# Case Study: A Three-Helix Minibinder Against a Nitroreductase Domain-Containing Protein

The target is a nitroreductase domain-containing protein from Secundilactobacillus.

Target sequence: MSSTSEPSFQKILTGRHAIHDFDPTVKIDRQELTQMITEATLAPSALNVQPWRIVVIDSPAMKAKIKPLMPNDVHQNETASALIVFFADLQAADNAQFIFDQTKAAGLLPAGVDERYVTMIQTIYQQMSAADLRNSFTLDTALPAMQFMLVARAHGFETGPMTGFDHEKIGSVLGMAPERYVPIIMLAVGKAASAPTESVRLPVTKILSFR

Starting binder sequence: MITREEAEEILDETIEELKSEASSEVKKHKDIILDFLLDIANDKGYTLEEYEEFVKAFLKWFHNQLHYYR

All structures and changes in binding described here are computed predictions, and none has been confirmed by measurement.

## 1. H29Y with H67N

The first variant changes two histidines of the binder. H29 lies on helix 2 and packs against the target's I124. H67 lies in the loop after helix 3 and has no steady contact with the target.

The variant is predicted to bind more tightly than the starting sequence, so both mutations are carried forward. Y29 still packs on I124, while N67 remains without a steady contact. Elsewhere, the binder's K28 gains a salt bridge with the target's D132, and F62 now reaches I121. Tyrosine's larger aromatic ring may suit the nonpolar I124 better than histidine, but the two mutations are not separated.

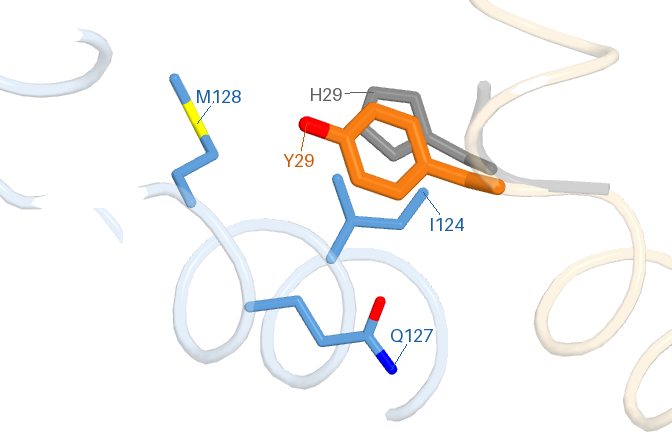
H29Y in close-up, with the old side chain gray, the new one orange, and the target's I124, Q127 and M128 blue. The close-ups each come from a single predicted structure, whose polar contacts are dashed; the text follows the consensus of the predictions, so the two can differ.

## 2. D39S with L66M

D39, on helix 2, engages the target's R116 in three ways: a hydrogen bond from the binder's backbone, side-chain packing and a salt bridge. L66, on helix 3, packs on the target's L47. This variant shortens the first side chain and removes its charge, and exchanges the second for another nonpolar one.

Predicted binding is about the same, and the parent sequence stays unchanged. S39 loses the salt bridge but keeps the backbone hydrogen bond and adds another hydrogen bond to R116. M66 still packs on L47. K44 and Y69 also pick up contacts, with G112 and D140 respectively. The hydrogen bonds available to a small polar serine may offset the lost charge pairing.

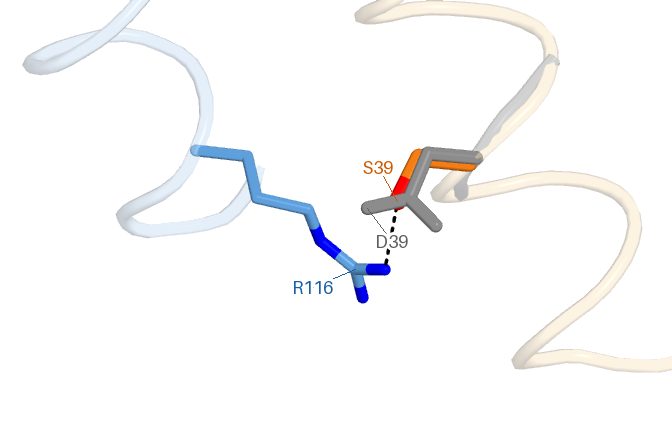
D39S beside the target's R116.

## 3. F54A with L66F

Both mutations fall on helix 3. F54 packs on the target's G112, and L66 on L47. Here the first position loses its aromatic ring while the second gains one.

The variant is predicted to impair binding, and neither mutation is kept. A54 has no steady contact with the target, whereas F66 still packs on L47. The loss of nonpolar surface at position 54 is a plausible cause, though a poor fit of the bulkier F66 cannot be excluded.

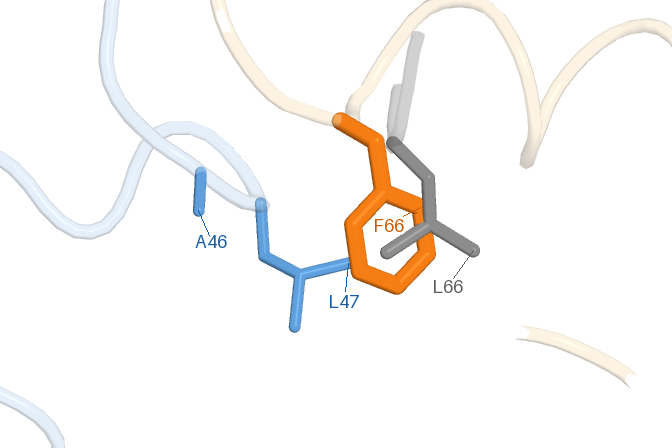
L66F near the target's A46 and L47.

## 4. L66M

This variant tests L66M alone. In the parent sequence, L66 packs on the target's L47.

The change is predicted to leave binding about where it was, and L66 is retained. M66 packs on L47 as leucine does, which fits an exchange of one flexible nonpolar side chain for another of similar size. Since L66M has little effect alone, the earlier result with D39S suggests that serine at position 39 is also tolerated.

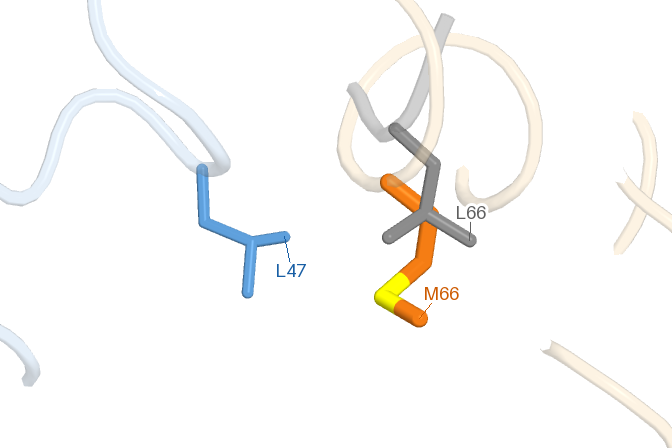
L66M against the target's L47.

## 5. A57I

A57, on helix 3, makes only a slight contact with the target's P110. Isoleucine offers a much larger nonpolar side chain at the same place.

No clear change in binding is predicted, and the parent sequence keeps A57. I57 touches P110 and A111, but only lightly. The added bulk probably gains little because it finds no firm packing partner.

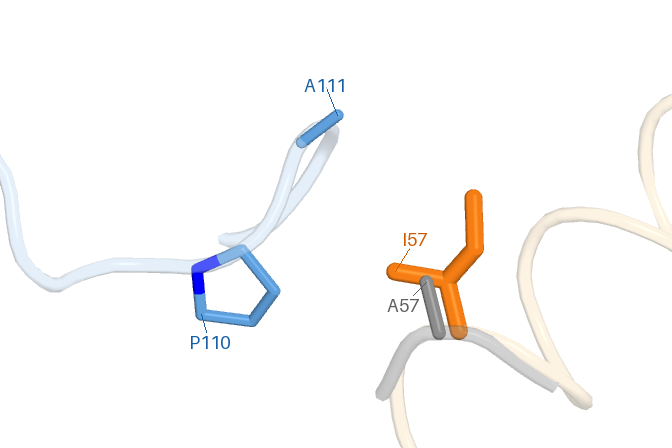
A57I near the target's P110 and A111.

## 6. I33L with F62Y

I33, on helix 2, packs on the target's M120. F62, on helix 3, packs on L47, Y117, M120 and I121. The first mutation only reshapes a nonpolar side chain; the second adds a hydroxyl group to an aromatic ring.

The pair is predicted to bind about as well as the parent sequence, which is left as it was. L33 keeps its packing on M120. Y62 keeps L47, Y117 and M120 but loses I121. Both replacements preserve the general character of the originals, nonpolar at 33 and aromatic at 62, which may explain the small effect.

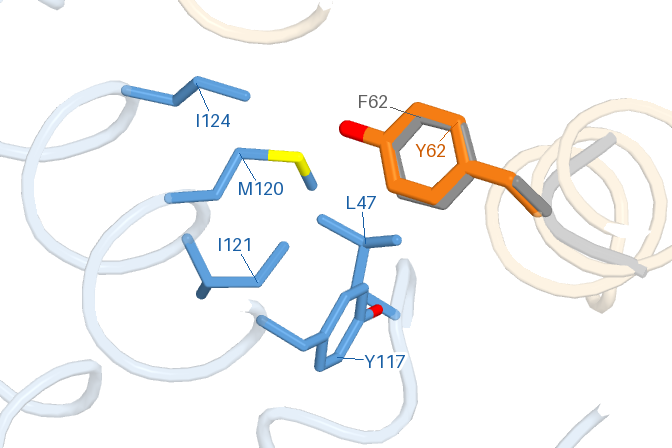
F62Y among the target's L47, Y117, M120, I121 and I124.

## 7. E25F

E25 sits on helix 2 and has no steady contact with the target. The mutation replaces its negative charge with a large aromatic side chain.

This single change is predicted to strengthen binding, and F25 joins the parent sequence. The new side chain packs on the target's I124, and K44 gains a contact with G112. The likely reason is that a nonpolar ring can use the surface of I124 where a charged glutamate does not.

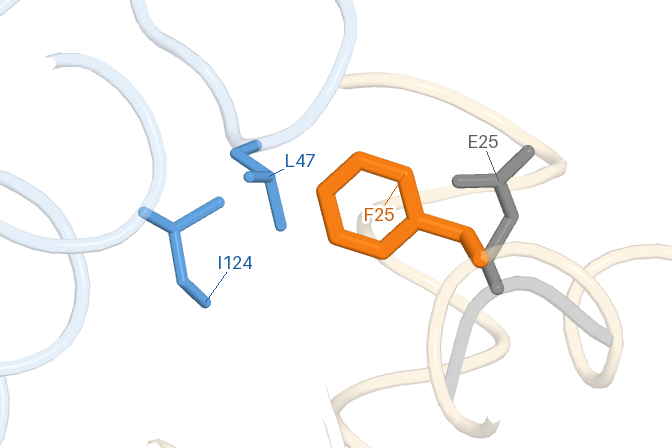
E25F near the target's L47 and I124.

## 8. Y68K

Y68 lies in the loop after helix 3. In the current model it makes only a light contact with the target's P44. Lysine exchanges its aromatic ring for a long, positively charged chain.

Predicted binding hardly moves, and Y68 stays in the parent sequence. K68 touches P44 just as lightly. With so little contact to lose in this model, the change of chemistry may simply matter little.

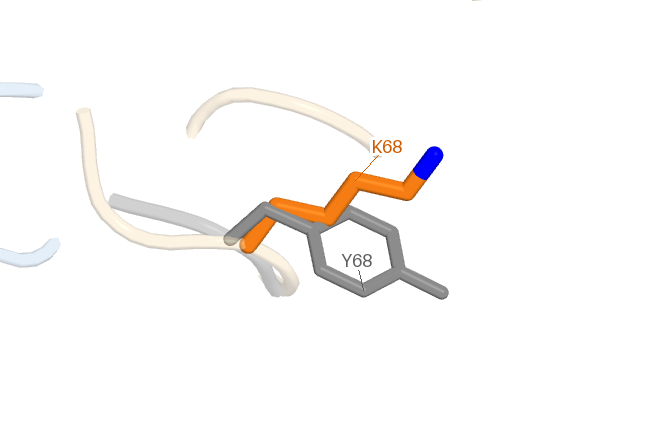
Y68K, with no target residue close enough to be drawn.

## 9. F25L with I33K

Two helix 2 positions change together. F25 packs on the target's I124, and I33 packs on M120 and I124. One mutation trims an aromatic side chain to a smaller nonpolar one; the other puts a positive charge among nonpolar neighbors.

The variant is predicted to weaken binding severely, and both mutations are dropped. L25 makes only light contacts with L47 and I124, while K33 retains M120 but loses I124. Contacts of F58 with V113 and of F62 with M120 also disappear, although F54 gains V113. A buried charge at position 33 is a likely contributor, since leucine there had little effect alongside F62Y, but F25L may share the blame.

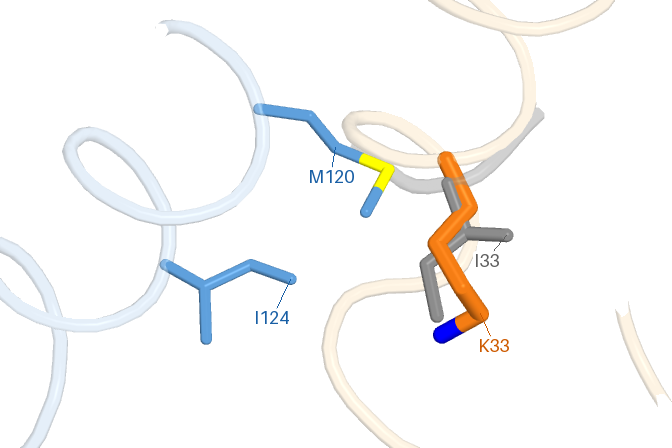
I33K near the target's M120 and I124.

## 10. Y46F with F62L

Y46, in the loop between helices 2 and 3, lightly touches the target's G112. F62, on helix 3, packs on L47, Y117, M120 and I121. The mutations remove a hydroxyl group from the first and an aromatic ring from the second.

Binding is predicted to be weaker, so the parent sequence stands. F46 has no steady contact, and L62 keeps only light ones with L47 and Y117. F54 gains a contact with V113. The smaller, nonaromatic leucine probably fills the space around position 62 less well, though the part played by Y46F is not isolated.

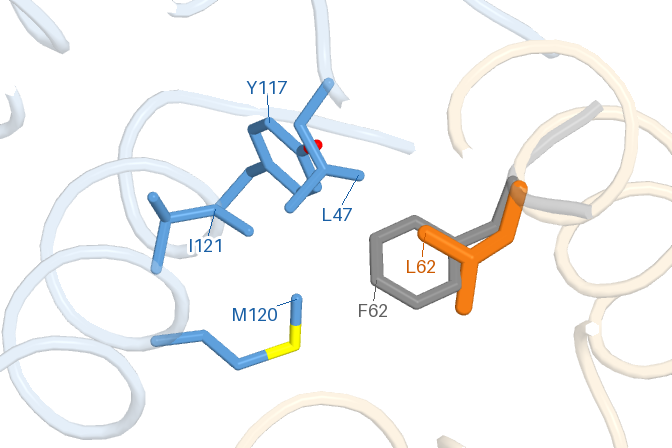
F62L among the target's L47, Y117, M120 and I121.

## 11. F54G with F58H

Both phenylalanines lie on helix 3. F54 packs on the target's G112, and F58 on V113, Y117 and M120. Glycine removes one side chain altogether, while histidine replaces the other with a smaller, more polar ring.

The pair is predicted to bind far more weakly, and neither mutation is retained. The model does not place either new residue with confidence, so its contacts cannot be read. Losing two nonpolar aromatic side chains at once is a reasonable explanation, but the share of each remains unknown.

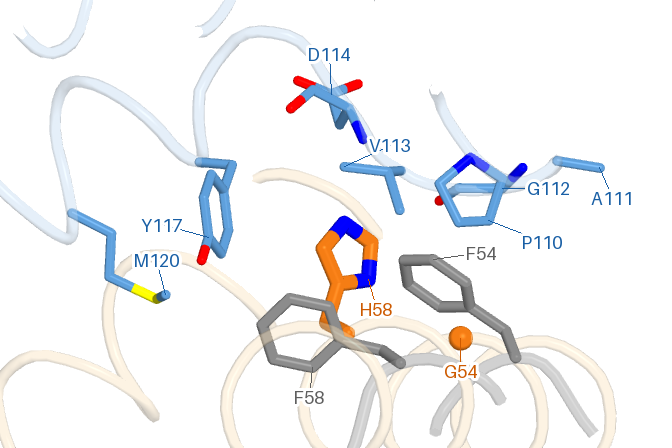
F54G and F58H near the target's P110, A111, G112, V113, D114, Y117 and M120.

## 12. F54L with F62Y

F54 again starts from its packing on the target's G112, and F62 from its contacts with L47, Y117, M120 and I121. This variant pairs a nonaromatic replacement at 54 with the tyrosine already seen at 62.

It is predicted to impair binding greatly, and the parent sequence is kept. L54 lightly touches Y117 instead of G112, and Y62 has only a light contact with I124. On helix 2, I32 loses M120 and F36 loses V113 and R116, despite new contacts made by F36, I40 and K44. Because F62Y had little effect beside I33L, the loss of the ring at position 54 is the stronger suspect, though not a proven one.

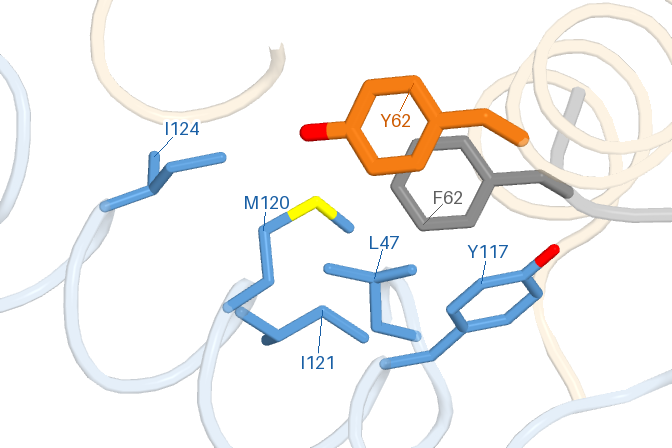
F62Y in the F54L background, near the target's L47, Y117, M120, I121 and I124.

## 13. Y69H

Y69 is close to the end of the binder, in the loop after helix 3, and has no steady contact with the target. Histidine is smaller and more polar.

The variant is predicted to bind about as tightly as its parent, which remains in place. H69 has no steady contact either, consistent with a position whose side chain contributes little directly.

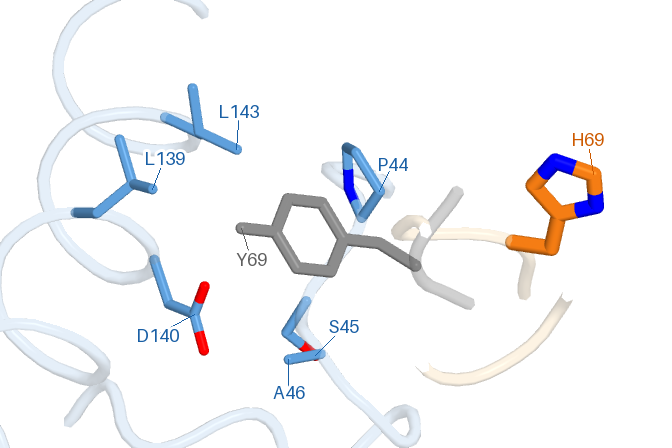
Y69H near the target's P44, S45, A46, L139, D140 and L143.

## 14. Q65M with Y69G

Q65, on helix 3, packs on the target's L47 and shares a backbone-to-backbone hydrogen bond with it. Y69 has no steady contact. The mutations give position 65 a nonpolar side chain and remove the side chain at 69.

Together they are predicted to improve binding, and both enter the parent sequence. M65 keeps the packing and the backbone hydrogen bond, and G69 makes no steady contact. Y68 now packs on L143, while K44 loses G112. Methionine's nonpolar side chain may suit L47 better than glutamine's polar one, but the effect of Y69G is not separated.

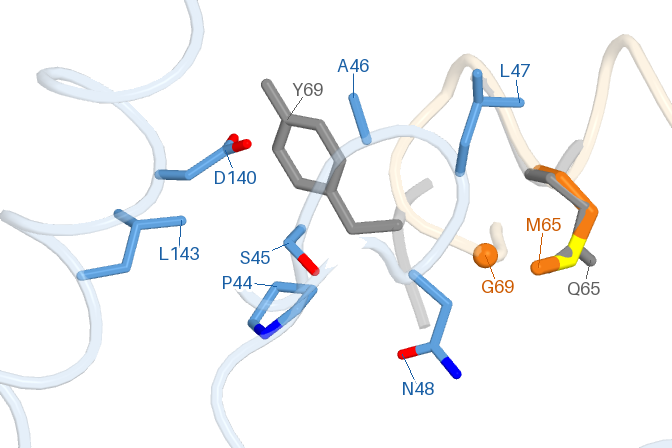
Q65M and Y69G near the target's P44, S45, A46, L47, N48, D140 and L143.

## 15. F54H with W61K

These helix 3 residues face neighboring parts of the target. F54 packs on G112. W61 packs on L109, P110 and Y117, and its side chain hydrogen-bonds to the backbone of L108. Both aromatic side chains give way to more polar ones.

A large loss of binding is predicted, and the parent sequence is unchanged. H54 forms a hydrogen bond with Y117; K61 packs on P110 and hydrogen-bonds to the backbone of A111. These do not make up for the change, and helix 2 also loses contacts at I32, F36 and D39. Lysine cannot replace tryptophan's broad nonpolar surface, a likely but unisolated cause.

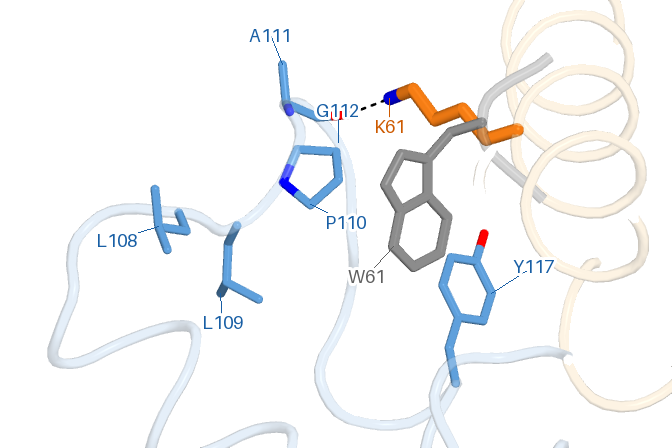
W61K near the target's L108, L109, P110, A111, G112 and Y117.

## 16. D39Y with Y68N

D39 holds the target's R116 through a backbone hydrogen bond, packing and a salt bridge. Y68 is now well engaged: it packs on P44, S45, A46, D140 and L143 and hydrogen-bonds to D140. The variant replaces the acid with an aromatic residue and the loop tyrosine with a small polar one.

It is predicted to bind much more weakly, and both mutations are rejected. Y39 still packs on R116 but has neither the hydrogen bond nor the salt bridge. N68 keeps only a slight contact with P44, while K44 regains G112. Losing the charge pairing at 39 and the aromatic surface at 68 may both contribute.

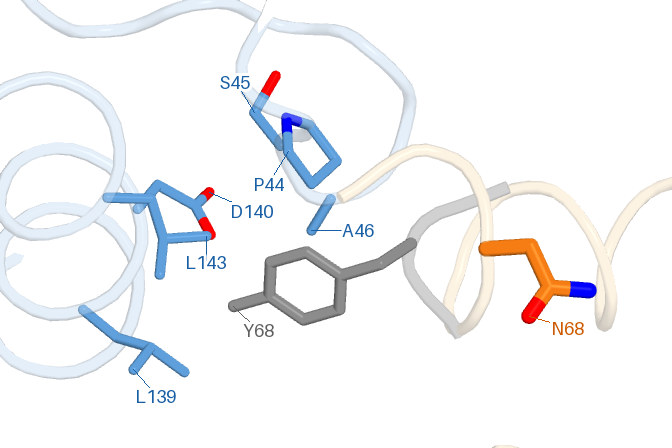
Y68N near the target's P44, S45, A46, L139, D140 and L143.

## The Resulting Design

The best design is the variant from trial 14. It carries H29Y, H67N, E25F, Q65M and Y69G, and is predicted to bind far more tightly than the starting sequence.

Final binder sequence: MITREEAEEILDETIEELKSEASSFVKKYKDIILDFLLDIANDKGYTLEEYEEFVKAFLKWFHNMLNYGR

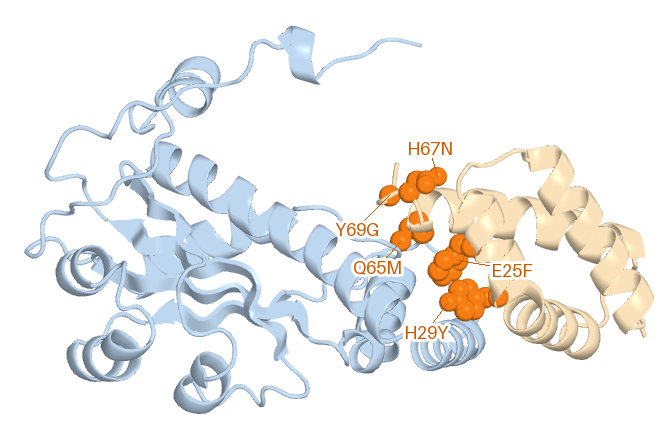
The whole final complex, with the target pale blue, the binder pale orange, and the side chains that differ from the start shown as orange spheres.

## What This Target Wants from a Binder

The predictions favor a largely nonpolar, aromatic-rich surface on helices 2 and 3. At position 25, phenylalanine is the clearest gain, because it was tested alone: it packs on the target's I124, where glutamate made no steady contact. Tyrosine at 29 also faces I124, though its benefit was seen only together with H67N.

Position 33 accepts isoleucine or leucine against M120; lysine there appears risky. Position 62 seems to need an aromatic ring, with tyrosine tolerated in one pairing and leucine appearing in a weaker variant. Phenylalanine at 54 looks valuable, since alanine, glycine, leucine and histidine all accompany losses, but each was tested with a second mutation. The same caution applies to keeping phenylalanine at 58 and tryptophan at 61.

Near L47, leucine and methionine serve equally well at 66, and methionine at 65 is part of an improved pair. Around R116, the predictions favor aspartate or serine at 39, both of which keep hydrogen bonding, over tyrosine. In the loop, tyrosine at 68 is worth keeping once it packs around P44 and D140, although lysine cost little when that contact was slight. Positions 57 and 69 offer more freedom.

What to avoid, on this evidence, is placing charge among the nonpolar contacts of helix 2, or trimming the large aromatic side chains of helix 3.